# Reading the interface of a minibinder and an ASCH domain

The binder covers a patch of its target where strands, loops and the edge of a helix meet, mixing hydrophobic side chains, acidic groups and exposed backbone. The target is an ASCH domain protein from unclassified Caudoviricetes, and the binder is a helical miniprotein of 68 residues. The structures here are models, so every effect on binding is a prediction rather than a measurement.

Target sequence: MKQITLTDSNFKKLGKLKKSTIRLGVKDYMVGRTEIVNVETHEKVPCFIRNIELITVRELDHCHAMRDGFHSLGELLKELRKHYGTLKPDDWVTVVSFSAKTPKPYGDTP

Starting binder: GNAELLREVEALMRDFLDFPNDPAPGWFKGLLRILREGKPLTPEERAAAWRVLRNTRARIAAERRAAQ

This is the structural model for those sequences.
């Protein structure tokens, strides 16, 4: 099963509102059990991918941004452009919705 | 090429009629849009589509066996 990889900053959002990840292109995520991996710390948490949507950048909205852990569509698009460079409105994205176990919450370093 | 993939995705979408609570159709609905509009897929994207299709068929087949 393909793992979900996140930056440390996005991984830390799993304990709050982040219920999805968005990838540029047509990606082969599938419904079922997998793990989310922090690419910087190598920490892993179990997750269940509940749903996968294949839509265009133009179709991303505020709700997609909030579920992905951002405060606005503008913040989401800025982050995507940071990772992928140019985003065209007709580019396809894969939206992966999941339930994830919360990362270790406190008592440890940040 | 894409004509074969389109036929196979359409067949799989018919199979989902027997599994109304399965969450997988959302991805395939988007893929149908891409294929019916004739938009190009990269080689990597085409391979990804075939892998998801094959794995989904295997999962549905297993679910059918378990329901018997």
């Amino acid at each position: 099963m393909k793992q979900i990889t996140l930056t440390d900053s996005n991984f830390k959002k799993l304990g709050k509102l982040k219920k999805s990840t968005i990838r540029l292109g047509v990606k082969d995520y599938m419904v079922g059990r997998t793990e989310i991996v922090n690419v910087e710390t190598h920490e892993k948490v179990p997750c269940f991918i509940r749903n996968i949507e294949l839509i265009t950048v133009r179709e991303l909205d505020h709700c997609h941004a909030m579920r992905d852990g951002f405060h606005s569509l503008g913040e989401l698009l800025k982050e995507l452009r940071k990772h992928y460079g140019t985003l065209k409105p007709d580019d396809w994205v894969t939206v992966v919705s999941f339930s994830a176990k919360t990362p270790k919450p406190y008592g440890d370093t940040p | 090429g894409n004509a074969e993939l389109l036929r196979e995705v359409e067949a799989l979408m018919r199979d989902f009629l027997d599994f109304p609570n399965d969450p997988a159709p959302g991805w395939f609905k988007g893929l149908l849009r891409i294929l019916r509009e004739g938009k190009p897929l990269t080689p990597e994207e085409r391979a990804a589509a075939w892998r998801v299709l094959r794995n989904t068929r295997a999962r549905i087949a297993a679910e059918r066996r378990a329901a018997q």

Each mutant is made from the current lead, initially the starting binder, and its mutations carry forward only if it comes out ahead. All mutated positions are the binder's.

## 1. Positions 33 and 55

Binder R33 forms a salt bridge with target E59 and rests on W92, while binder N55 meets target M30. What follows from R to E at position 33 and N to A at position 55?

Prediction: The effect is strongly negative, and no reliable placement emerges. Setting one acid opposite another is a plausible cause, though shortening position 55 may contribute.

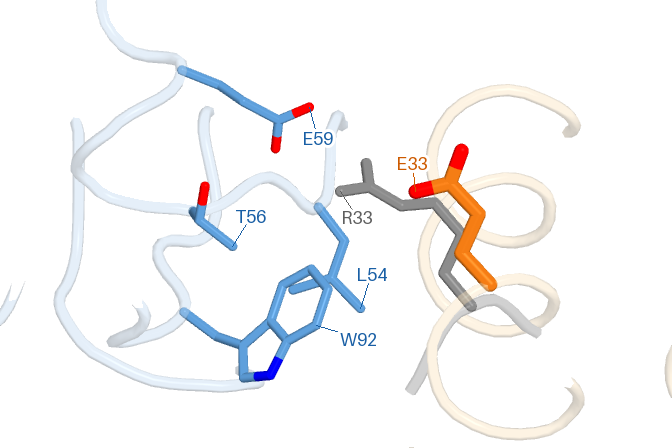
R to E at position 33 near target L54, T56, E59 and W92, with the old side chain gray, the new one orange and target residues blue. These views use one predicted model apiece and draw its polar contacts as dashes; a bond that most other predictions lack is treated as absent in the text.

## 2. Positions 41 and 52

Binder L41 grazes target V26, and binder V52 lies against target D28 and M30. How do L to I at position 41 and V to I at position 52 fare?

Prediction: They fall far behind, without a dependable binding arrangement. The contacts offer no clear explanation, although even similar side chains can fit a tight space differently.

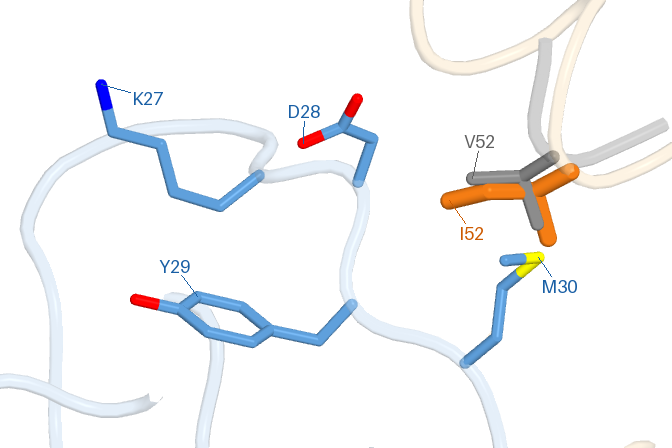
V to I at position 52, beside target K27, D28, Y29 and M30.

## 3. Positions 45 and 51

Binder E45 leans on target V26 and hydrogen-bonds to its backbone; binder R51 pairs with target D28. What do E to R at position 45 and R to M at position 51 do?

Prediction: They greatly impair binding, leaving the binder's placement uncertain. Methionine cannot form the salt bridge and position 45 reverses charge, so either could be responsible.

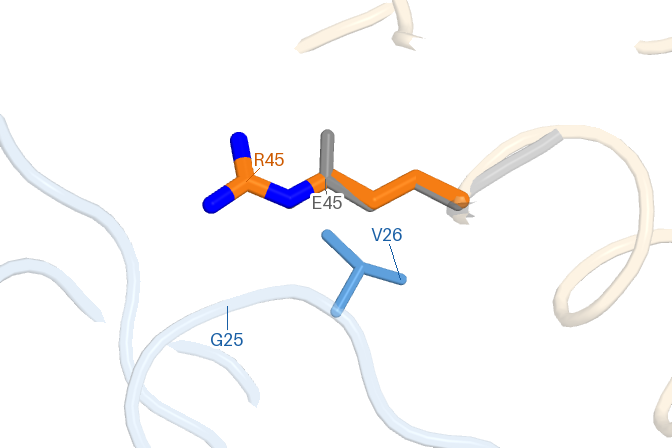
E to R at position 45 near target G25 and V26, with the mutant laid onto the earlier pose.

## 4. Positions 24 and 27

Binder A24 brushes target V31. Binder W27 sits against target V26, I52 and L54, hydrogen-bonding to the backbones of K27 and I52. What about A to R at position 24 with W to Y at position 27?

Prediction: The effect is strongly positive, and this mutant becomes the current lead. R24 settles against target V31. Y27 gives up target V26 but keeps the other interactions, and binder A48 gains target K27. A smaller ring may seat better, though the arginine's reach could also matter.

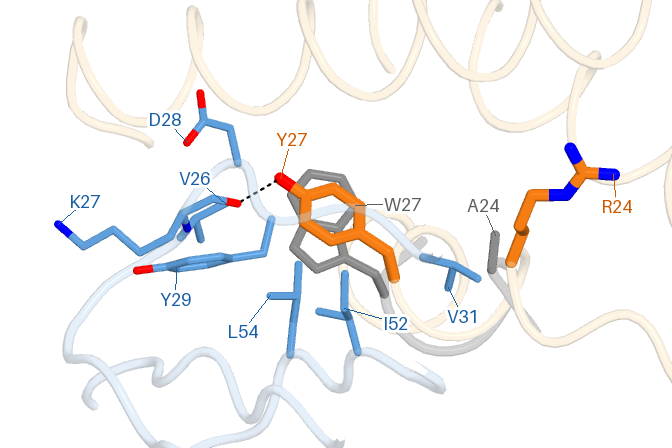
W to Y at position 27 and A to R at position 24, with target V26, K27, V31, I52 and L54 among their neighbors.

## 5. Positions 21 and 63

Neither N21 nor E63 of the binder touches the target consistently. Where do N to D at position 21 and E to R at position 63 take the design?

Prediction: They improve binding and join the current lead. Neither new residue makes a lasting contact, so the interface does not explain the gain. Effects on the binder's fold or charge distribution are possible.

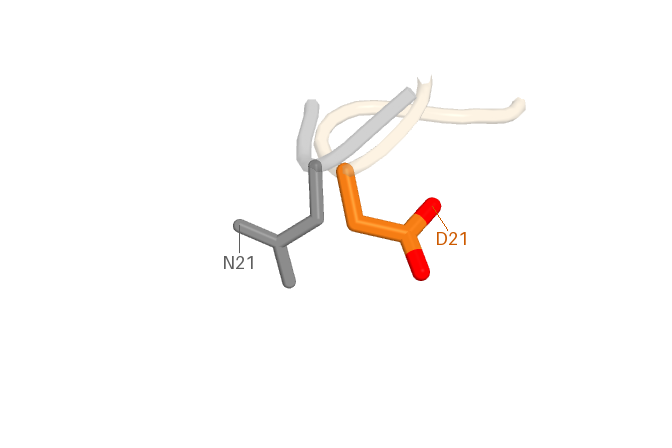
N to D at position 21, with no target residue close enough to draw.

## 6. Positions 24 and 37

Binder R24 rests against target V31, and binder E37 skims target W92. What comes of R to S at position 24 and E to A at position 37?

Prediction: The mutant comes out behind. S24 only grazes target V31 and I52, and A37 makes no regular contact. In this setting, the shorter side chains may cover too little surface.

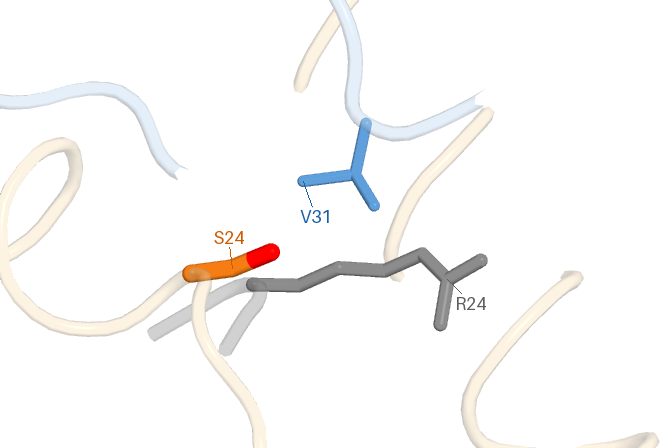
R to S at position 24, beside target V31.

## 7. Positions 30 and 48

Binder G30 lightly contacts target L54 and W92, while binder A48 nestles against target K27 and D28. How does the complex respond to G to S at position 30 and A to Y at position 48?

Prediction: Binding is severely impaired, and the model finds no convincing arrangement. Both mutations add bulk close to the target, so crowding is a reasonable guess.

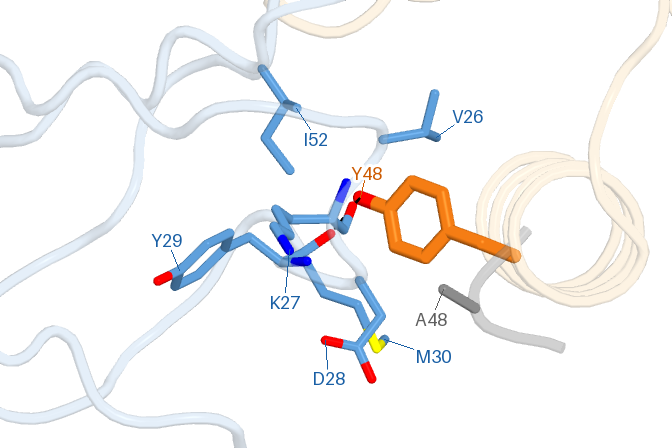
A to Y at position 48, near the target's V26 to M30 loop and I52.

## 8. Positions 27, 33, 37 and 48

Binder Y27 engages target K27, I52 and L54; binder R33 meets target E59 and W92; binder E37 skims W92; and binder A48 adjoins target K27 and D28. What happens with Y to R at position 27, R to N at position 33, E to M at position 37 and A to R at position 48?

Prediction: The effect is heavily negative, and the binder docks differently. R27 contacts target D90 and forms a salt bridge with D91. R48 pairs with target E59, hydrogen-bonds to the L54 backbone and touches I55 and W92. Binder N33 and M37 have no stable partners. The new salt bridges apparently cannot replace the original fit.

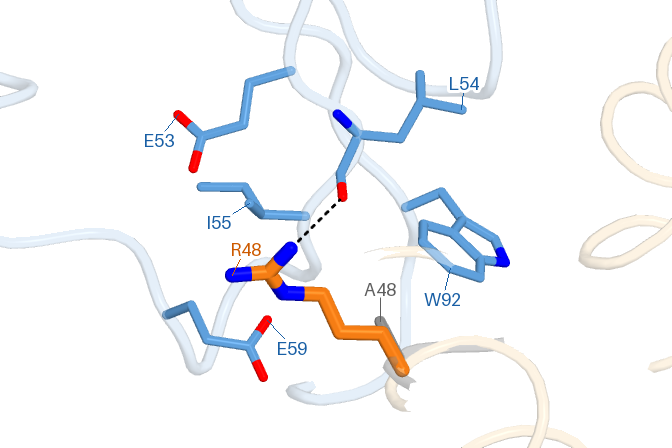
A to R at position 48 near target L54, I55, E59 and W92, with the old binder laid onto the new pose.

## 9. Positions 24 and 51

Binder R24 lies on target V31, and binder R51 pairs with target D28. What is the result of R to A at position 24 and R to K at position 51?

Prediction: This mutant trails the current lead. K51 keeps the salt bridge and rests against target D28, but A24 hardly reaches target V31. Reduced packing or lysine's different geometry could account for the loss.

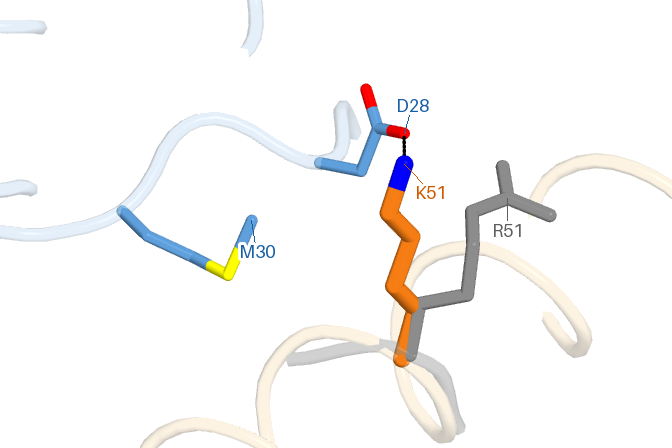
R to K at position 51, beside target D28 and M30.

## 10. Positions 31 and 34

Binder L31 brushes target L54, and binder I34 presses against target W92. How do L to V at position 31 and I to L at position 34 compare?

Prediction: They impair binding. The contact partners stay the same, leaving the loss unexplained; side-chain shape or packing within the binder may matter.

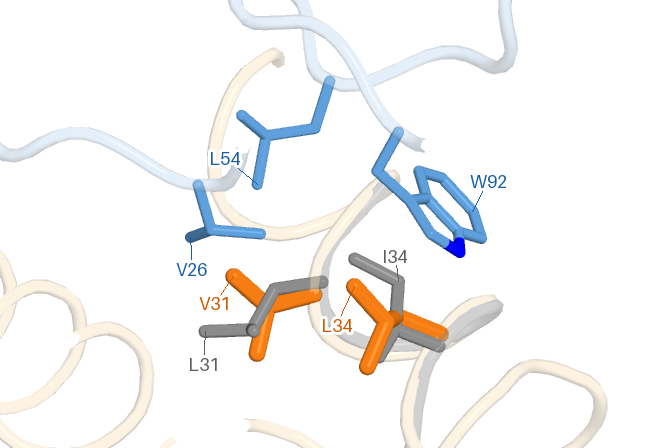
I to L at position 34 and L to V at position 31, near target V26, L54 and W92.

## 11. Positions 11 and 39

Binder A11 has no regular target partner, and binder K39 just reaches target D90 and W92. What do we get from A to Q at position 11 and K to Q at position 39?

Prediction: The mutant lands far behind, in a different pose. Q39 now hydrogen-bonds to the target's R33, while Q11 stays out of steady contact. Why the binder moves is unclear.

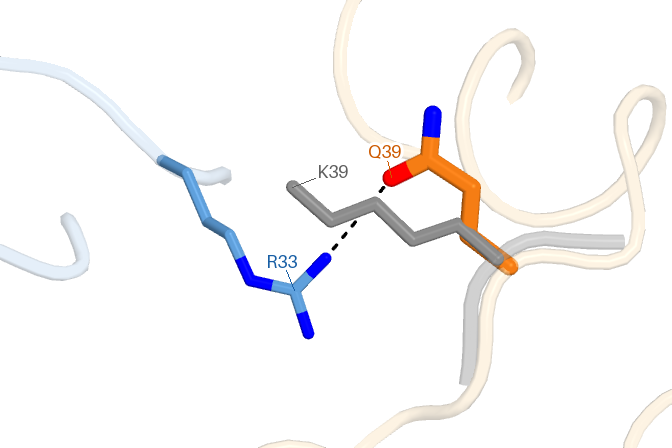
K to Q at position 39 near target R33, with the old binder laid onto the new pose.

## 12. Positions 24, 25, 28 and 37

Binder R24 contacts target V31 and binder E37 skims target W92, while binder P25 and F28 lack steady partners. What follows from R to S at position 24, P to R at position 25, F to Q at position 28 and E to A at position 37?

Prediction: Binding improves, giving a new current lead. S24 rests on target I52, while R25, Q28 and A37 make no persistent contact. Binder P23 and G26 gain backbone hydrogen bonds to the backbones of target I52 and L54, respectively. Binder Y27 gains target E53, and binder V52 loses target M30.

The mutations at 24 and 37 fell behind in mutant 6, so adding those at 25 and 28 turns the result around. Perhaps they let this segment align with the target's strand.

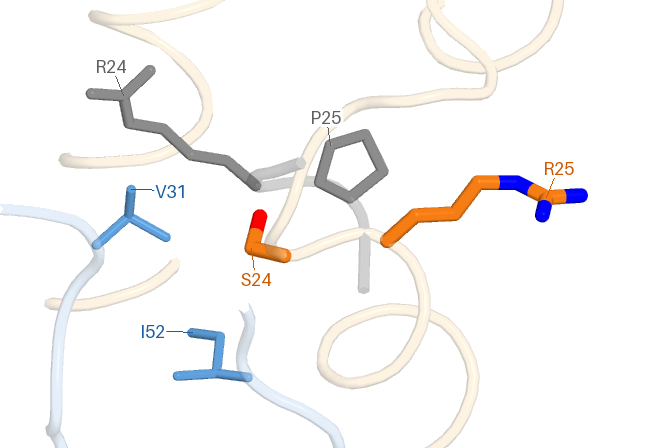
R to S at position 24 and P to R at position 25, near target V31 and I52.

## 13. Positions 27 and 39

Binder Y27 now spans target I52, E53, L54 and T94, retaining its hydrogen bonds; binder K39 grazes target D90 and W92. What about Y to V at position 27 and K to S at position 39?

Prediction: The effect is negative. V27 keeps its interactions with target I52 and L54 but loses K27, E53 and T94. Binder S39 hydrogen-bonds to target W92 and binder L31 settles on L54, yet binder P23 and G26 lose their backbone bonds and S24 leaves target I52. The ring may hold this whole segment in register.

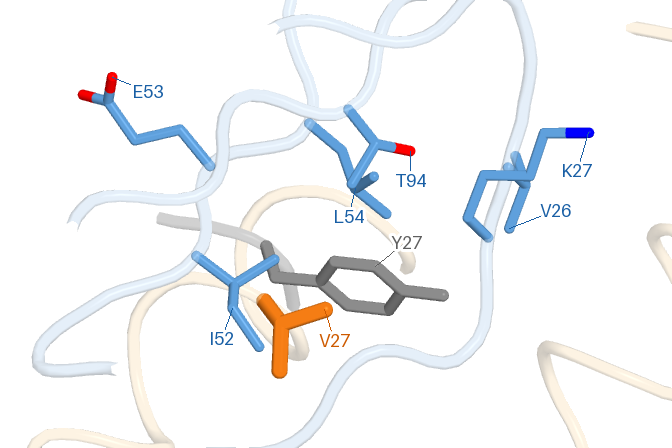
Y to V at position 27, among target V26, K27, I52, E53, L54 and T94.

## 14. Positions 26 and 34

Binder G26 bonds backbone to backbone with target L54, and binder I34 covers target L54 and W92. How do G to S at position 26 and I to V at position 34 fare?

Prediction: They come out behind. S26 loses the bond and merely brushes target I52, V34 keeps only target W92, and binder R59 loses its contact with target V31. Serine may hinder the close backbone approach, and valine may be too short.

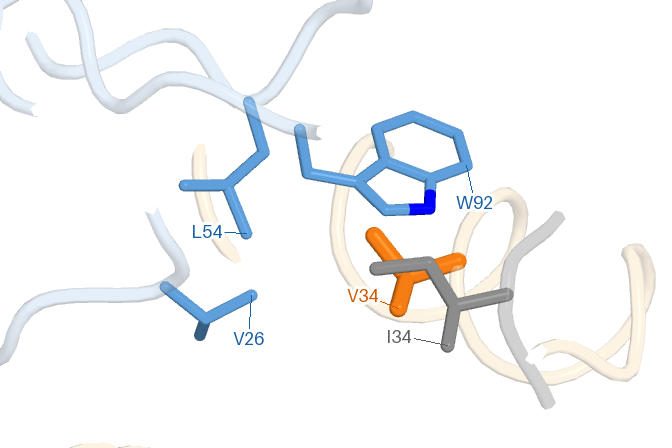
I to V at position 34, near target V26, L54 and W92.

## 15. Positions 39 and 45

Binder K39 lightly touches target D90 and W92, while binder E45 contacts target V26 and bonds to its backbone. What do K to G at position 39 and E to D at position 45 do?

Prediction: Binding is essentially unchanged, so the current lead stays. G39 has no lasting contact, D45 touches target V26 without the hydrogen bond, and binder A48 loses target K27. These interactions appear dispensable here.

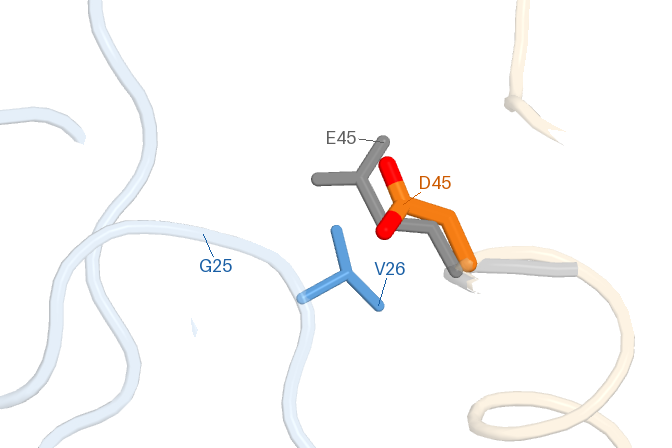
E to D at position 45, beside target G25 and V26.

## 16. Positions 23 and 51

Binder P23 rests on target V31 and bonds to the I52 backbone; binder R51 pairs with target D28. What comes of P to S at position 23 and R to K at position 51?

Prediction: The pair impairs binding. S23 keeps target V31 but bonds to the R50 backbone instead, and binder Y27 loses target E53. K51 retains the salt bridge and touches target D28 and M30. Proline may steady the loop, though lysine, also present in mutant 9, could share the blame.

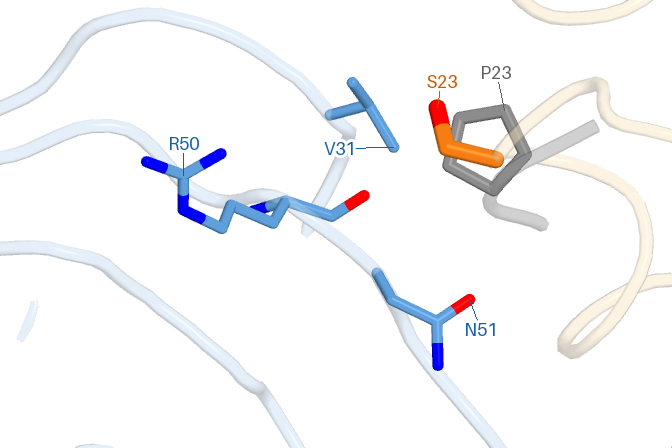
P to S at position 23, near target V31, R50 and N51.

## 17. Positions 45 and 59

Binder E45 touches and hydrogen-bonds to target V26, and binder R59 lies against target V31. What happens with E to L at position 45 and R to M at position 59?

Prediction: The effect is negative. Both keep their packing partners, but the hydrogen bond disappears and binder A48 loses target K27. Mutant 15 tolerates those same losses, so removing the charge at either position is a likelier cause.

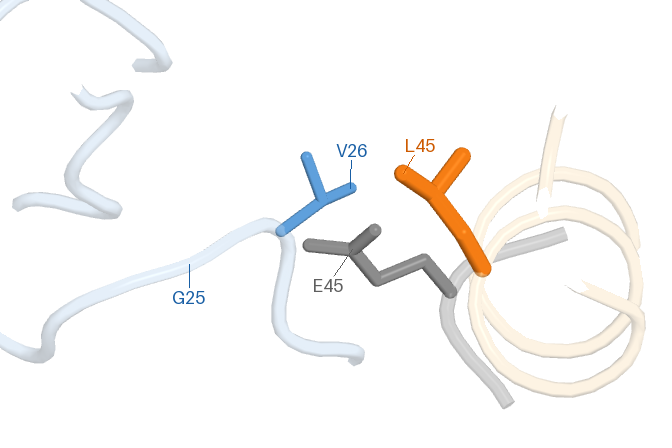
E to L at position 45, beside target G25 and V26.

## What this target asks of a binder

Mutant 12 is the best design overall, predicted to bind far better than the start through a confidently modeled interface.

Final binder: GNAELLREVEALMRDFLDFPDDPSRGYQKGLLRILRAGKPLTPEERAAAWRVLRNTRARIAARRRAAQ

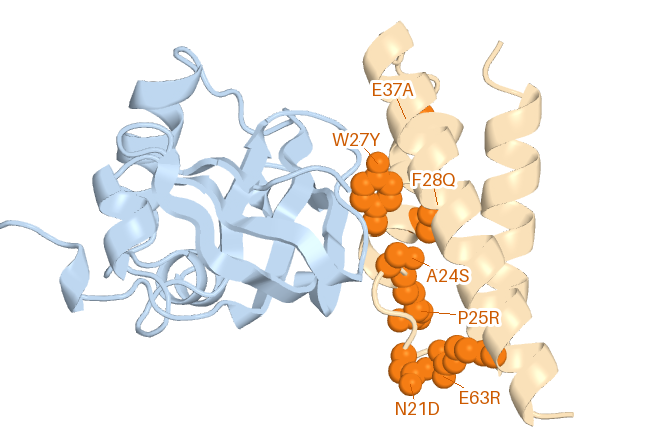
The final complex, with the target pale blue, the binder pale orange and side chains that differ from the start as orange spheres.

The predictions favor a binder segment that follows the target's I52 to L54 strand. Binder P23 and G26 supply backbone hydrogen bonds, S24 fits against target I52, and Y27 provides both a broad ring and a hydrogen bond to the target's K27 backbone. Binder I34 covers target L54 and W92.

Around this center, they favor arginines at binder positions 33 and 51, facing target E59 and D28, and an acid at 45 beside target V26. Compact residues at binder positions 30, 48 and 52 suit the close approach, while binder N55 and R59 rest on target M30 and V31.

The predictions argue against reversing or removing those charges, adding bulk at the compact positions, or replacing the tyrosine with valine or arginine. Because every mutant combines mutations, these preferences are inferences, and residues that never touch the target can still change the predicted outcome.